# Substitutions in a minibinder against cysteine dioxygenase

The target was cysteine dioxygenase from the Bacillus cereus group, an iron enzyme that oxidizes cysteine.

Target sequence: MLDSQTTSREFMEFIERVTLVVEQMKPNFLNELEDLLRKLVQTDSWLMIKNLVPDNNSYARYSLHHDSLNRFEVLALVWKNGQKTQLHDHDGTWGLEGVLSGQIQVHNFKQTKKIADNVFELQHTESVTLGRGETDRILPPTDCHIIEVDKQDIAITVHVYGKKLECFKVFEHTGEYNIYKSKKHNIK

The site on the target included a loop and helix from Met25 to Arg38, Trp94 in another loop, strand residues such as Lys110 and Glu126, and a loop from Leu139 to Asp143.

The binder was a 68-residue miniprotein with two helices, which initially had no reliable placement on the target.

Starting sequence: MSDDDDDRDRDDDAEYQRLRSARNRAWDRYYELQAMGGGASEAEKRRALADFLQAEQPFQDFRRRRRR

Co-folded model of the target and the binder:
């Protein structure tokens, strides 16, 4: 019932404000959304963290809110020490990520050329460490990344995506010249 | 020596923000046209994508240079 969801006033206000922004889609809407997310992740009082159980096999994924018109979804992800994603995209949507607790490392890549339906040139652009209260963006069509947890016991991140993600591409290096093969990964 | 490093860091931060802002603005335009669907021509969508990629290049070049 209240698993992974929040009933706090701060979170409800955040959802209301995000909803208004995505309804209007004015220029700079991601700046507004990122500012809202950055403010939200300054504290954790709005989230029932005790209900967010880590998963031993992969990061745990909790839906906090899904917009009724599918304009955005808000998630909490729980990471244990050493967990790492595959290199992936976000199925053509924008994303915002904020660190609520702990630290994460983000290894950013760009799709610089599509060679075939499932073959891409990808270029690493930078790696950053994000700590509590910090945010980052994922911009289609070219952004993809790896997230990994540093040596902390647990990290918690809050994500806003421009739709409910049901799938995304995962990229595996072929061993040649920044050439990667992709395949579809279905969430659930 | 430290003063010179501080000035260089401040100039780098300002350039980073300038390039990031220009790239973000170009992306906002690109995404706006994509969201219009058939309300924007394919030519307009292609131009906006090209503008975004053109703004992206100097931003990424700066990031690689700075990180090295």
């Amino acid at each position: 019932m209240l698993d992974s969801q929040t009933t706090s006033r701060e979170f409800m206000e955040f959802i209301e404000r995000v909803t208004l922004v995505v309804e209007q889609m004015k220029p700079n809407f991601l700046n507004e959304l990122e500012d809202l997310l950055r403010k939200l992740v300054q504290t954790d009082s709005w989230l029932m963290i005790k209900n967010l159980v880590p998963d031993n096999n992969s990061y745990a994924r909790y839906s906090l809110h899904h917009d009724s018109l599918n304009r955005f979804e808000v998630l909490a992800l729980v990471w244990k020490n050493g967990q790492k994603t595959q290199l992936h995209d976000h199925d053509g949507t924008w994303g915002l990520e904020g660190v609520l607790s702990g630290q994460i490392q983000v290894h950013n890549f760009k799709q610089t050329k599509k060679i075939a339906d499932n073959v891409f040139e990808l270029q690493h652009t930078e790696s950053v460490t994000l700590g509590r209260g910090e945010t980052d963006r994922i911009l289609p069509p070219t952004d993809c990344h790896i997230i990994e947890v540093d040596k902390q016991d647990i990290a918690i991140t809050v994500h806003v995506y421009g739709k409910k993600l049901e799938c995304f591409k995962v990229f595996e290096h072929t061993g040649e010249y920044n050439i990667y093969k992709s395949k579809k990964h279905n969430i659930k | 020596m430290s003063d010179d490093d501080d000035d260089r860091d401040r100039d780098d931060d300002a350039e980073y923000q300038r390039l990031r802002s220009a790239r973000n603005r170009a992306w906002d335009r690109y995404y706006e046209l994509q969201a219009m669907g058939g309300g924007a021509s394919e030519a307009e969508k292609r131009r906006a994508l090209a503008d975004f990629l053109q703004a992206e290049q100097p931003f990424q070049d700066f990031r690689r240079r700075r990180r090295r």

All structures and binding outcomes here were predicted by computation, and none was measured. Each step made one or two substitutions in the running best.

Step 1. Against the target, the R23E form was predicted to perform on a par with the running best, the starting design. Reversing this charge in helix 1 left the binder without a dependable pose, so there were no contacts to interpret. Arg23 stayed.

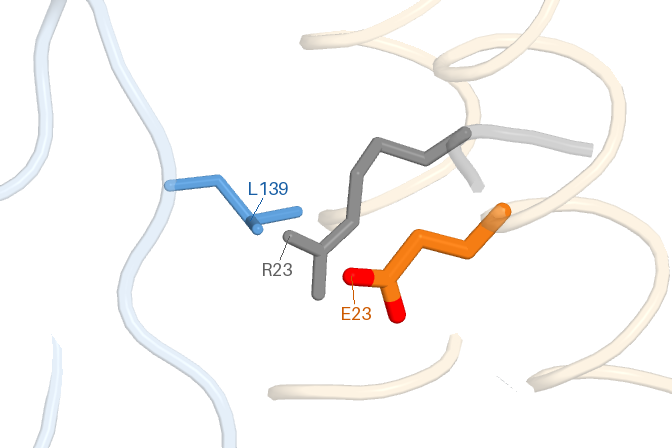
R23E near target Leu139, with the old side chain gray, the new one orange and target residues blue. Throughout, dashed lines are the polar contacts of just the one model drawn; some don't hold up in repeat predictions, and the text doesn't count them.

Step 2. Relative to the running best, R23Y seemed to disfavor the modelled complex. An aromatic ring at the same position also failed to settle the binder, and no contact explained the decline. It was discarded.

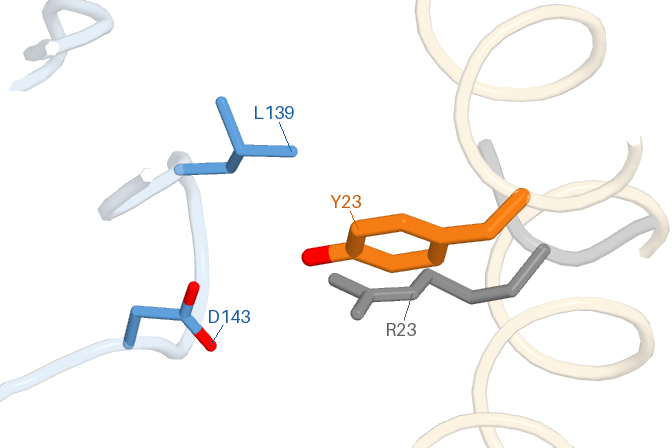
R23Y with target Leu139 and Asp143.

Step 3. What N24L did to predicted binding was reduce it. Leucine replaced a polar amide in helix 1 with a similarly sized hydrocarbon, but neither form docked clearly enough to reveal why that hurt. The binder kept Asn24.

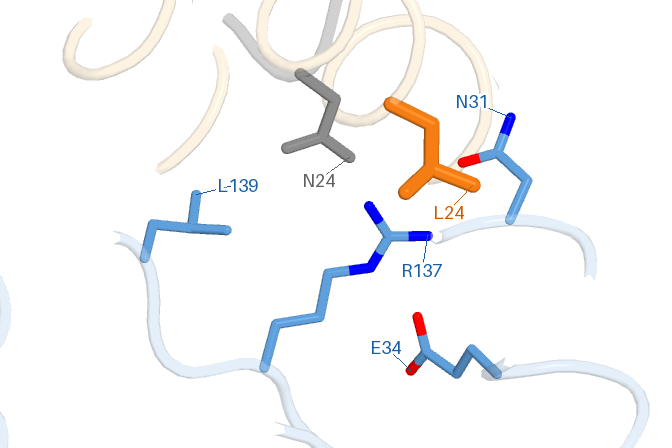
N24L with target Asn31, Glu34, Arg137 and Leu139.

Step 4. The form carrying R63H and R67W was predicted to perform worse than the running best. Two positive side chains in helix 2 became rings. With the placement still uncertain, the loss could be traced to neither, and both were dropped.

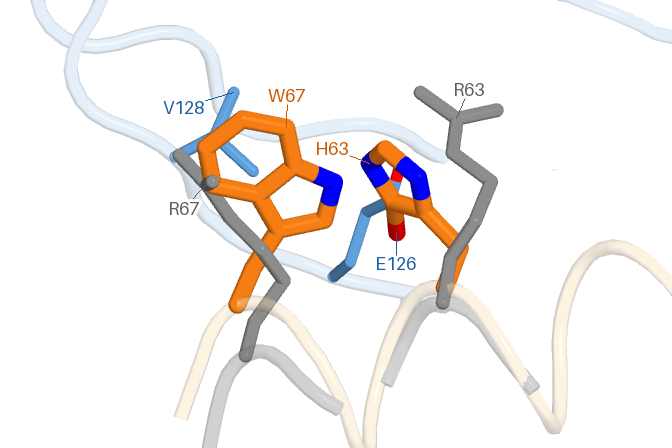
R63H and R67W with target Glu126 and Val128, the old binder overlaid on the new pose.

Step 5. Relative to the running best, A35R was predicted to favor complex formation. A defined pose emerged, in which the new Arg35 of helix 1 lay against target Met25. Arginine has a long hydrocarbon stem beneath its charge, which plausibly reached a methionine that alanine could not. This variant became the running best.

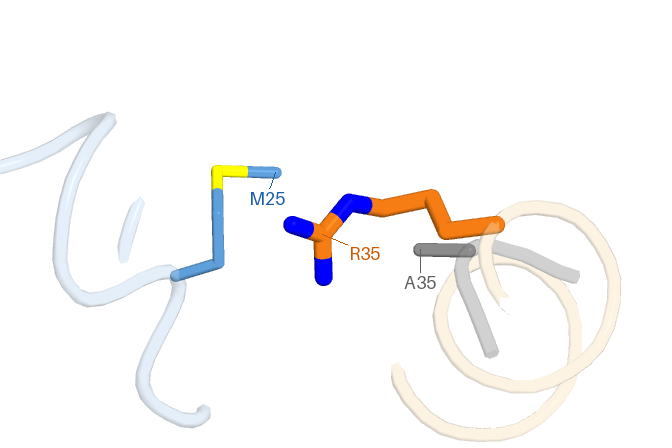
A35R with target Met25.

Step 6. What D3F and E32Q together did to predicted binding was improve it greatly. Both lay in helix 1, where position 3 made no lasting contact before or after. Binder Glu32 had made none either, but Gln32 hydrogen-bonded to the backbone of target Met25. An amide can donate a hydrogen bond to a backbone carbonyl, which a carboxylate cannot. Elsewhere, binder Arg23 gained a salt bridge to target Asp143, while binder Asp28 and Gln60 settled against target Asn28 and Thr125, respectively. E32Q made the only new contact of the pair, but its effect was not isolated. Both were carried forward.

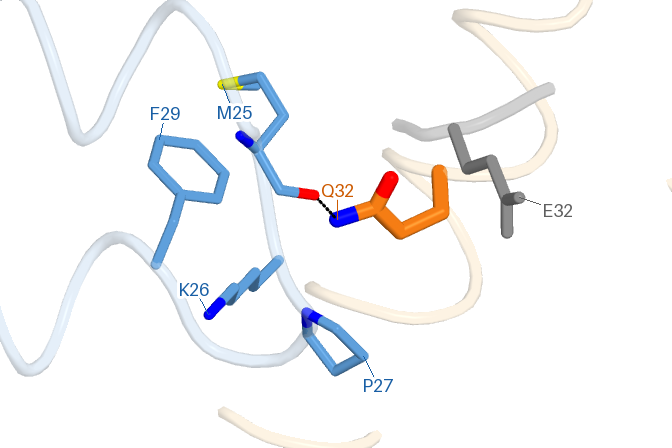
E32Q with target Met25, Lys26, Pro27 and Phe29.

Step 7. Against the target, the Y31H form was computed to perform worse than the running best. Tyr31, in binder helix 1, had nestled against target Met25, Phe29 and Trp94 and hydrogen-bonded to that tryptophan. Histidine held none of these contacts, and binder Asp28 lost its packing against target Asn28. In this design, the smaller, more polar ring probably covered the hydrophobic patch less well. Tyr31 was retained.

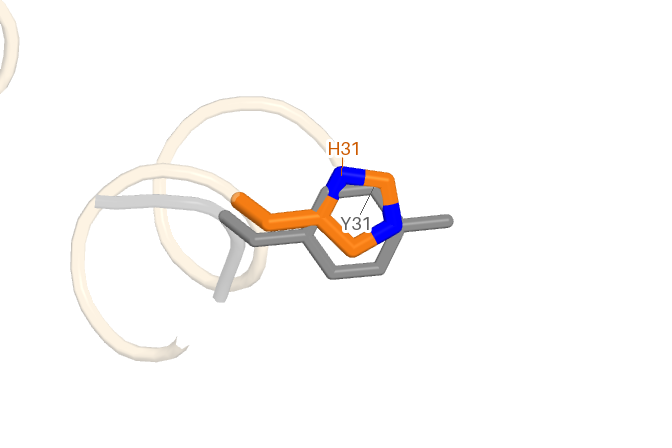
Y31H, with the old binder overlaid on the new pose.

Step 8. Relative to the running best, D4R with Y31H seemed to strongly disfavor the modelled complex. The binder could no longer be placed reliably. Removing the tyrosine's contacts may have contributed, but binder Asp4, early in helix 1, had no stable partner, so the contacts did not explain why the pair fared so badly. Neither substitution was kept.

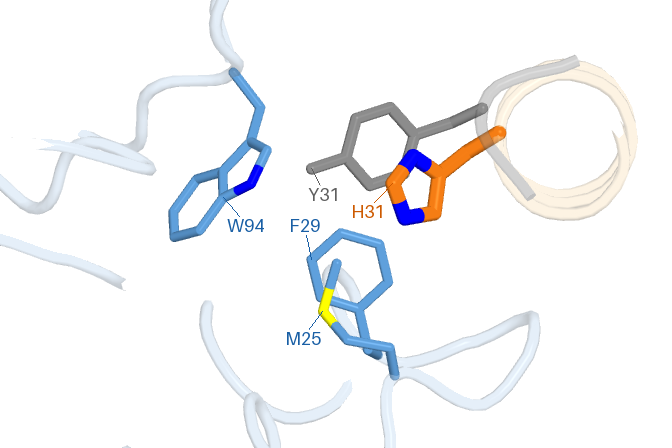
Y31H with target Met25, Phe29 and Trp94.

Step 9. The effect of D28H and F52Y on predicted binding was to reduce it. In helix 1, Asp28 had touched target Pro27 and Asn28 and hydrogen-bonded to the latter's backbone. His28 bonded instead to the backbone of target Met25 and Lys26, resting against Lys26, Pro27 and Phe29. In helix 2, Phe52 had only grazed target Pro140 to Thr142, whereas Tyr52 leaned on Pro141.

The pose also shifted. Binder Arg20 gained a hydrogen bond to target Asn31, and binder Arg67 a salt bridge to target Glu126. However, binder Tyr31 lost its contact with target Phe29 and its bond to Trp94, and binder Arg23 gave up target Asp143 and neared the like-charged Arg137. The losses apparently outweighed the gains, and the pair was dropped.

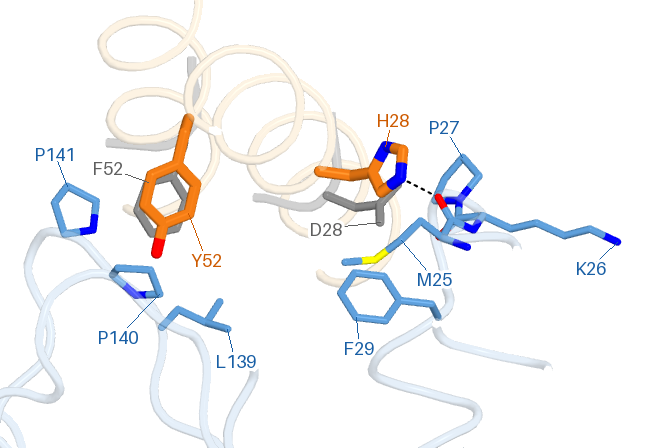
D28H and F52Y with target Met25 to Pro27, Phe29 and Leu139 to Pro141.

Step 10. The form with R23G and Q60N was predicted to perform far worse than the running best. Binder Arg23 had lain against target Leu139 and paired with Asp143, while Gln60 in helix 2 had touched target Thr125. Afterward, no clear pose remained. Glycine removes a side chain and tends to loosen helices, and asparagine has less reach than glutamine, so either could have contributed. Both were rejected.

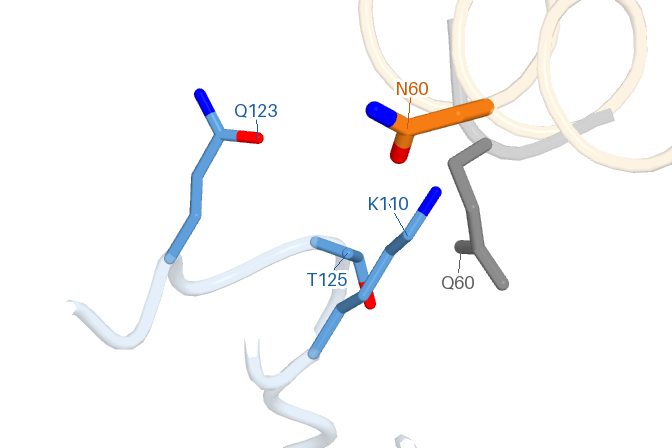
Q60N with target Lys110, Gln123 and Thr125, the variant overlaid on the earlier pose.

Step 11. Relative to the running best, R20T with R68E was predicted to strongly disfavor complex formation. The binder again lost its defined placement. Arg20 in helix 1 had formed a salt bridge with target Glu34, despite sitting near target Arg137, whereas the binder's terminal Arg68 had no persistent contact. Losing that bridge was a plausible cause, although the charge reversal at the tail could not be excluded. Both arginines stayed.

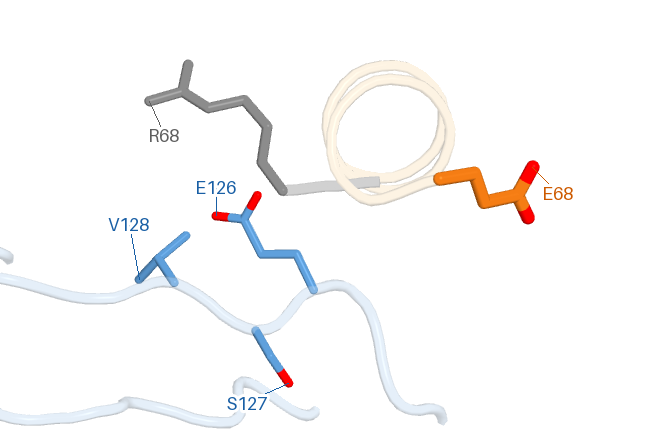
R68E with target Glu126, Ser127 and Val128, the variant overlaid on the earlier pose.

Step 12. What D4R and E56Q did to predicted binding was improve it. Binder position 4 still had no steady partner. In helix 2, Glu56 had touched target Lys110 but sat near the similarly negative Asp143. Gln56 hydrogen-bonded to that aspartate, suggesting that a repulsion had become an attraction, though the two substitutions were not separated. Binder Phe52 also gained contact with target Leu139.

There were costs: binder Arg20 and Arg23 approached target Arg38 and Arg137, respectively, and binder Arg23, Tyr31 and Arg64 lost their respective polar links to target Asp143, Trp94 and Gln123. Even so, this variant became the running best.

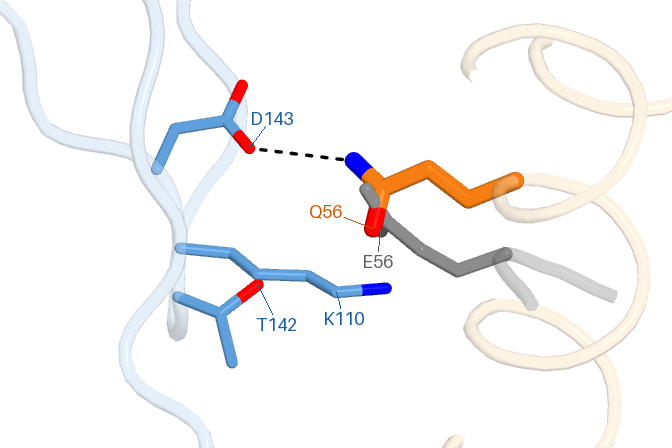
E56Q with target Lys110, Thr142 and Asp143.

Step 13. Against the target, the F52M form was computed to perform far worse than the running best. Binder Phe52 had rested on target Leu139, and with methionine no trustworthy pose remained. Both side chains are hydrophobic, so the ring's flat, rigid shape probably mattered, either at the interface or in bracing the binder. Phe52 was kept.

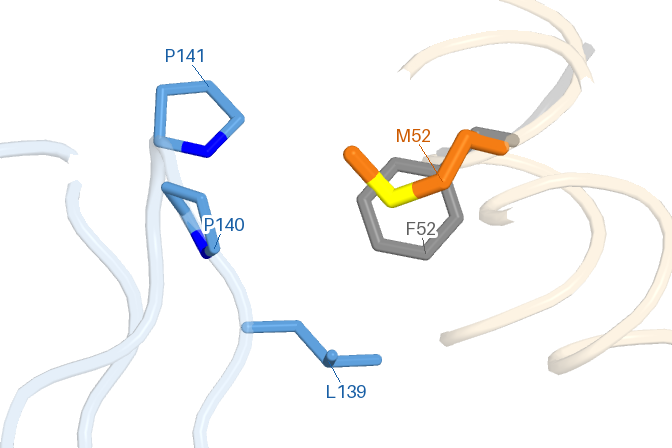
F52M with target Leu139, Pro140 and Pro141.

Step 14. Relative to the running best, Y30W with R64Y seemed to leave modelled complex formation unaffected. In helix 1, Tyr30 had touched target Pro141, and the larger tryptophan also reached Pro140. In helix 2, Arg64's hydrogen bond to the backbone of target Thr125 gave way to tyrosine packing against Glu126. The changes may have offset each other or mattered little, and neither was adopted.

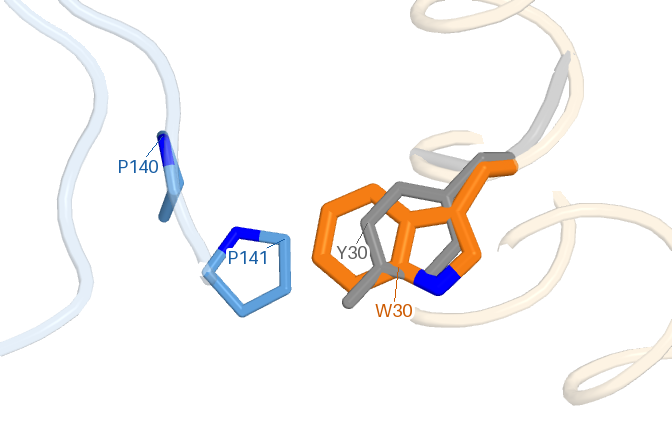
Y30W with target Pro140 and Pro141.

Step 15. What D11A and Y31H did to predicted binding was essentially nothing. Position 11 in helix 1 had no lasting contact in either form. Binder His31 kept target Phe29 but lost Met25 and Trp94. Meanwhile, binder Arg35 gained a hydrogen bond to the backbone of target Met25, and binder Leu53 met target Thr142. Histidine again covered less of the patch, but these gains may have compensated in this sequence background. The running best stood.

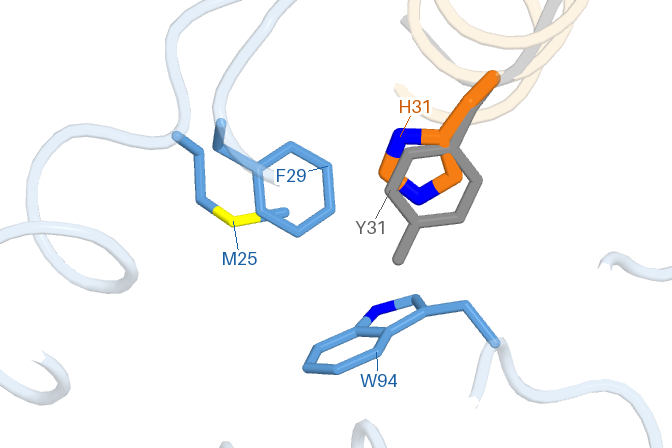
Y31H with target Met25, Phe29 and Trp94.

The best design overall came from step 12 and carried D3F, D4R, E32Q, A35R and E56Q. It had a confidently modelled interface and was predicted to bind far better than the start.

Final sequence: MSFRDDDRDRDDDAEYQRLRSARNRAWDRYYQLQRMGGGASEAEKRRALADFLQAQQPFQDFRRRRRR

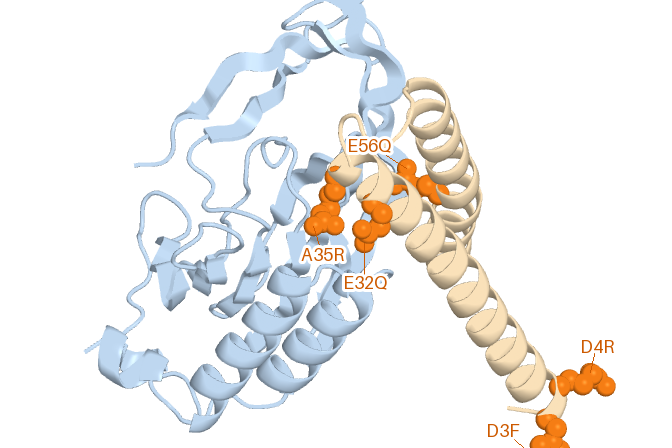
The final complex, with the target pale blue, the binder pale orange and side chains that differ from the start as orange spheres.

Against this target, the predictions favored an aromatic center. Binder Trp27, never varied, touched target Phe29, Leu30, Trp94, Leu139 and Pro140. Binder Tyr31 covered target Met25, Phe29 and Trp94, while binder Phe52 and Tyr30 met target Leu139 and Pro141, respectively.

Around that center, the favored designs had a long arginine at binder position 35 against target Met25, and neutral amides in place of acids at 32 and 56, facing the target's backbone and Asp143. Binder Arg20 paired with target Glu34, binder Arg63 with target Glu126 and Asp136, and binder Gln57 and Gln60 hydrogen-bonded to target Lys110.

The predictions argued against methionine at binder position 52 and, depending on the background, histidine at 31. They also disfavored the paired changes that removed Arg20, shortened Arg23 and Gln60, or altered Asp28 and Phe52, where new contacts came at the expense of established ones.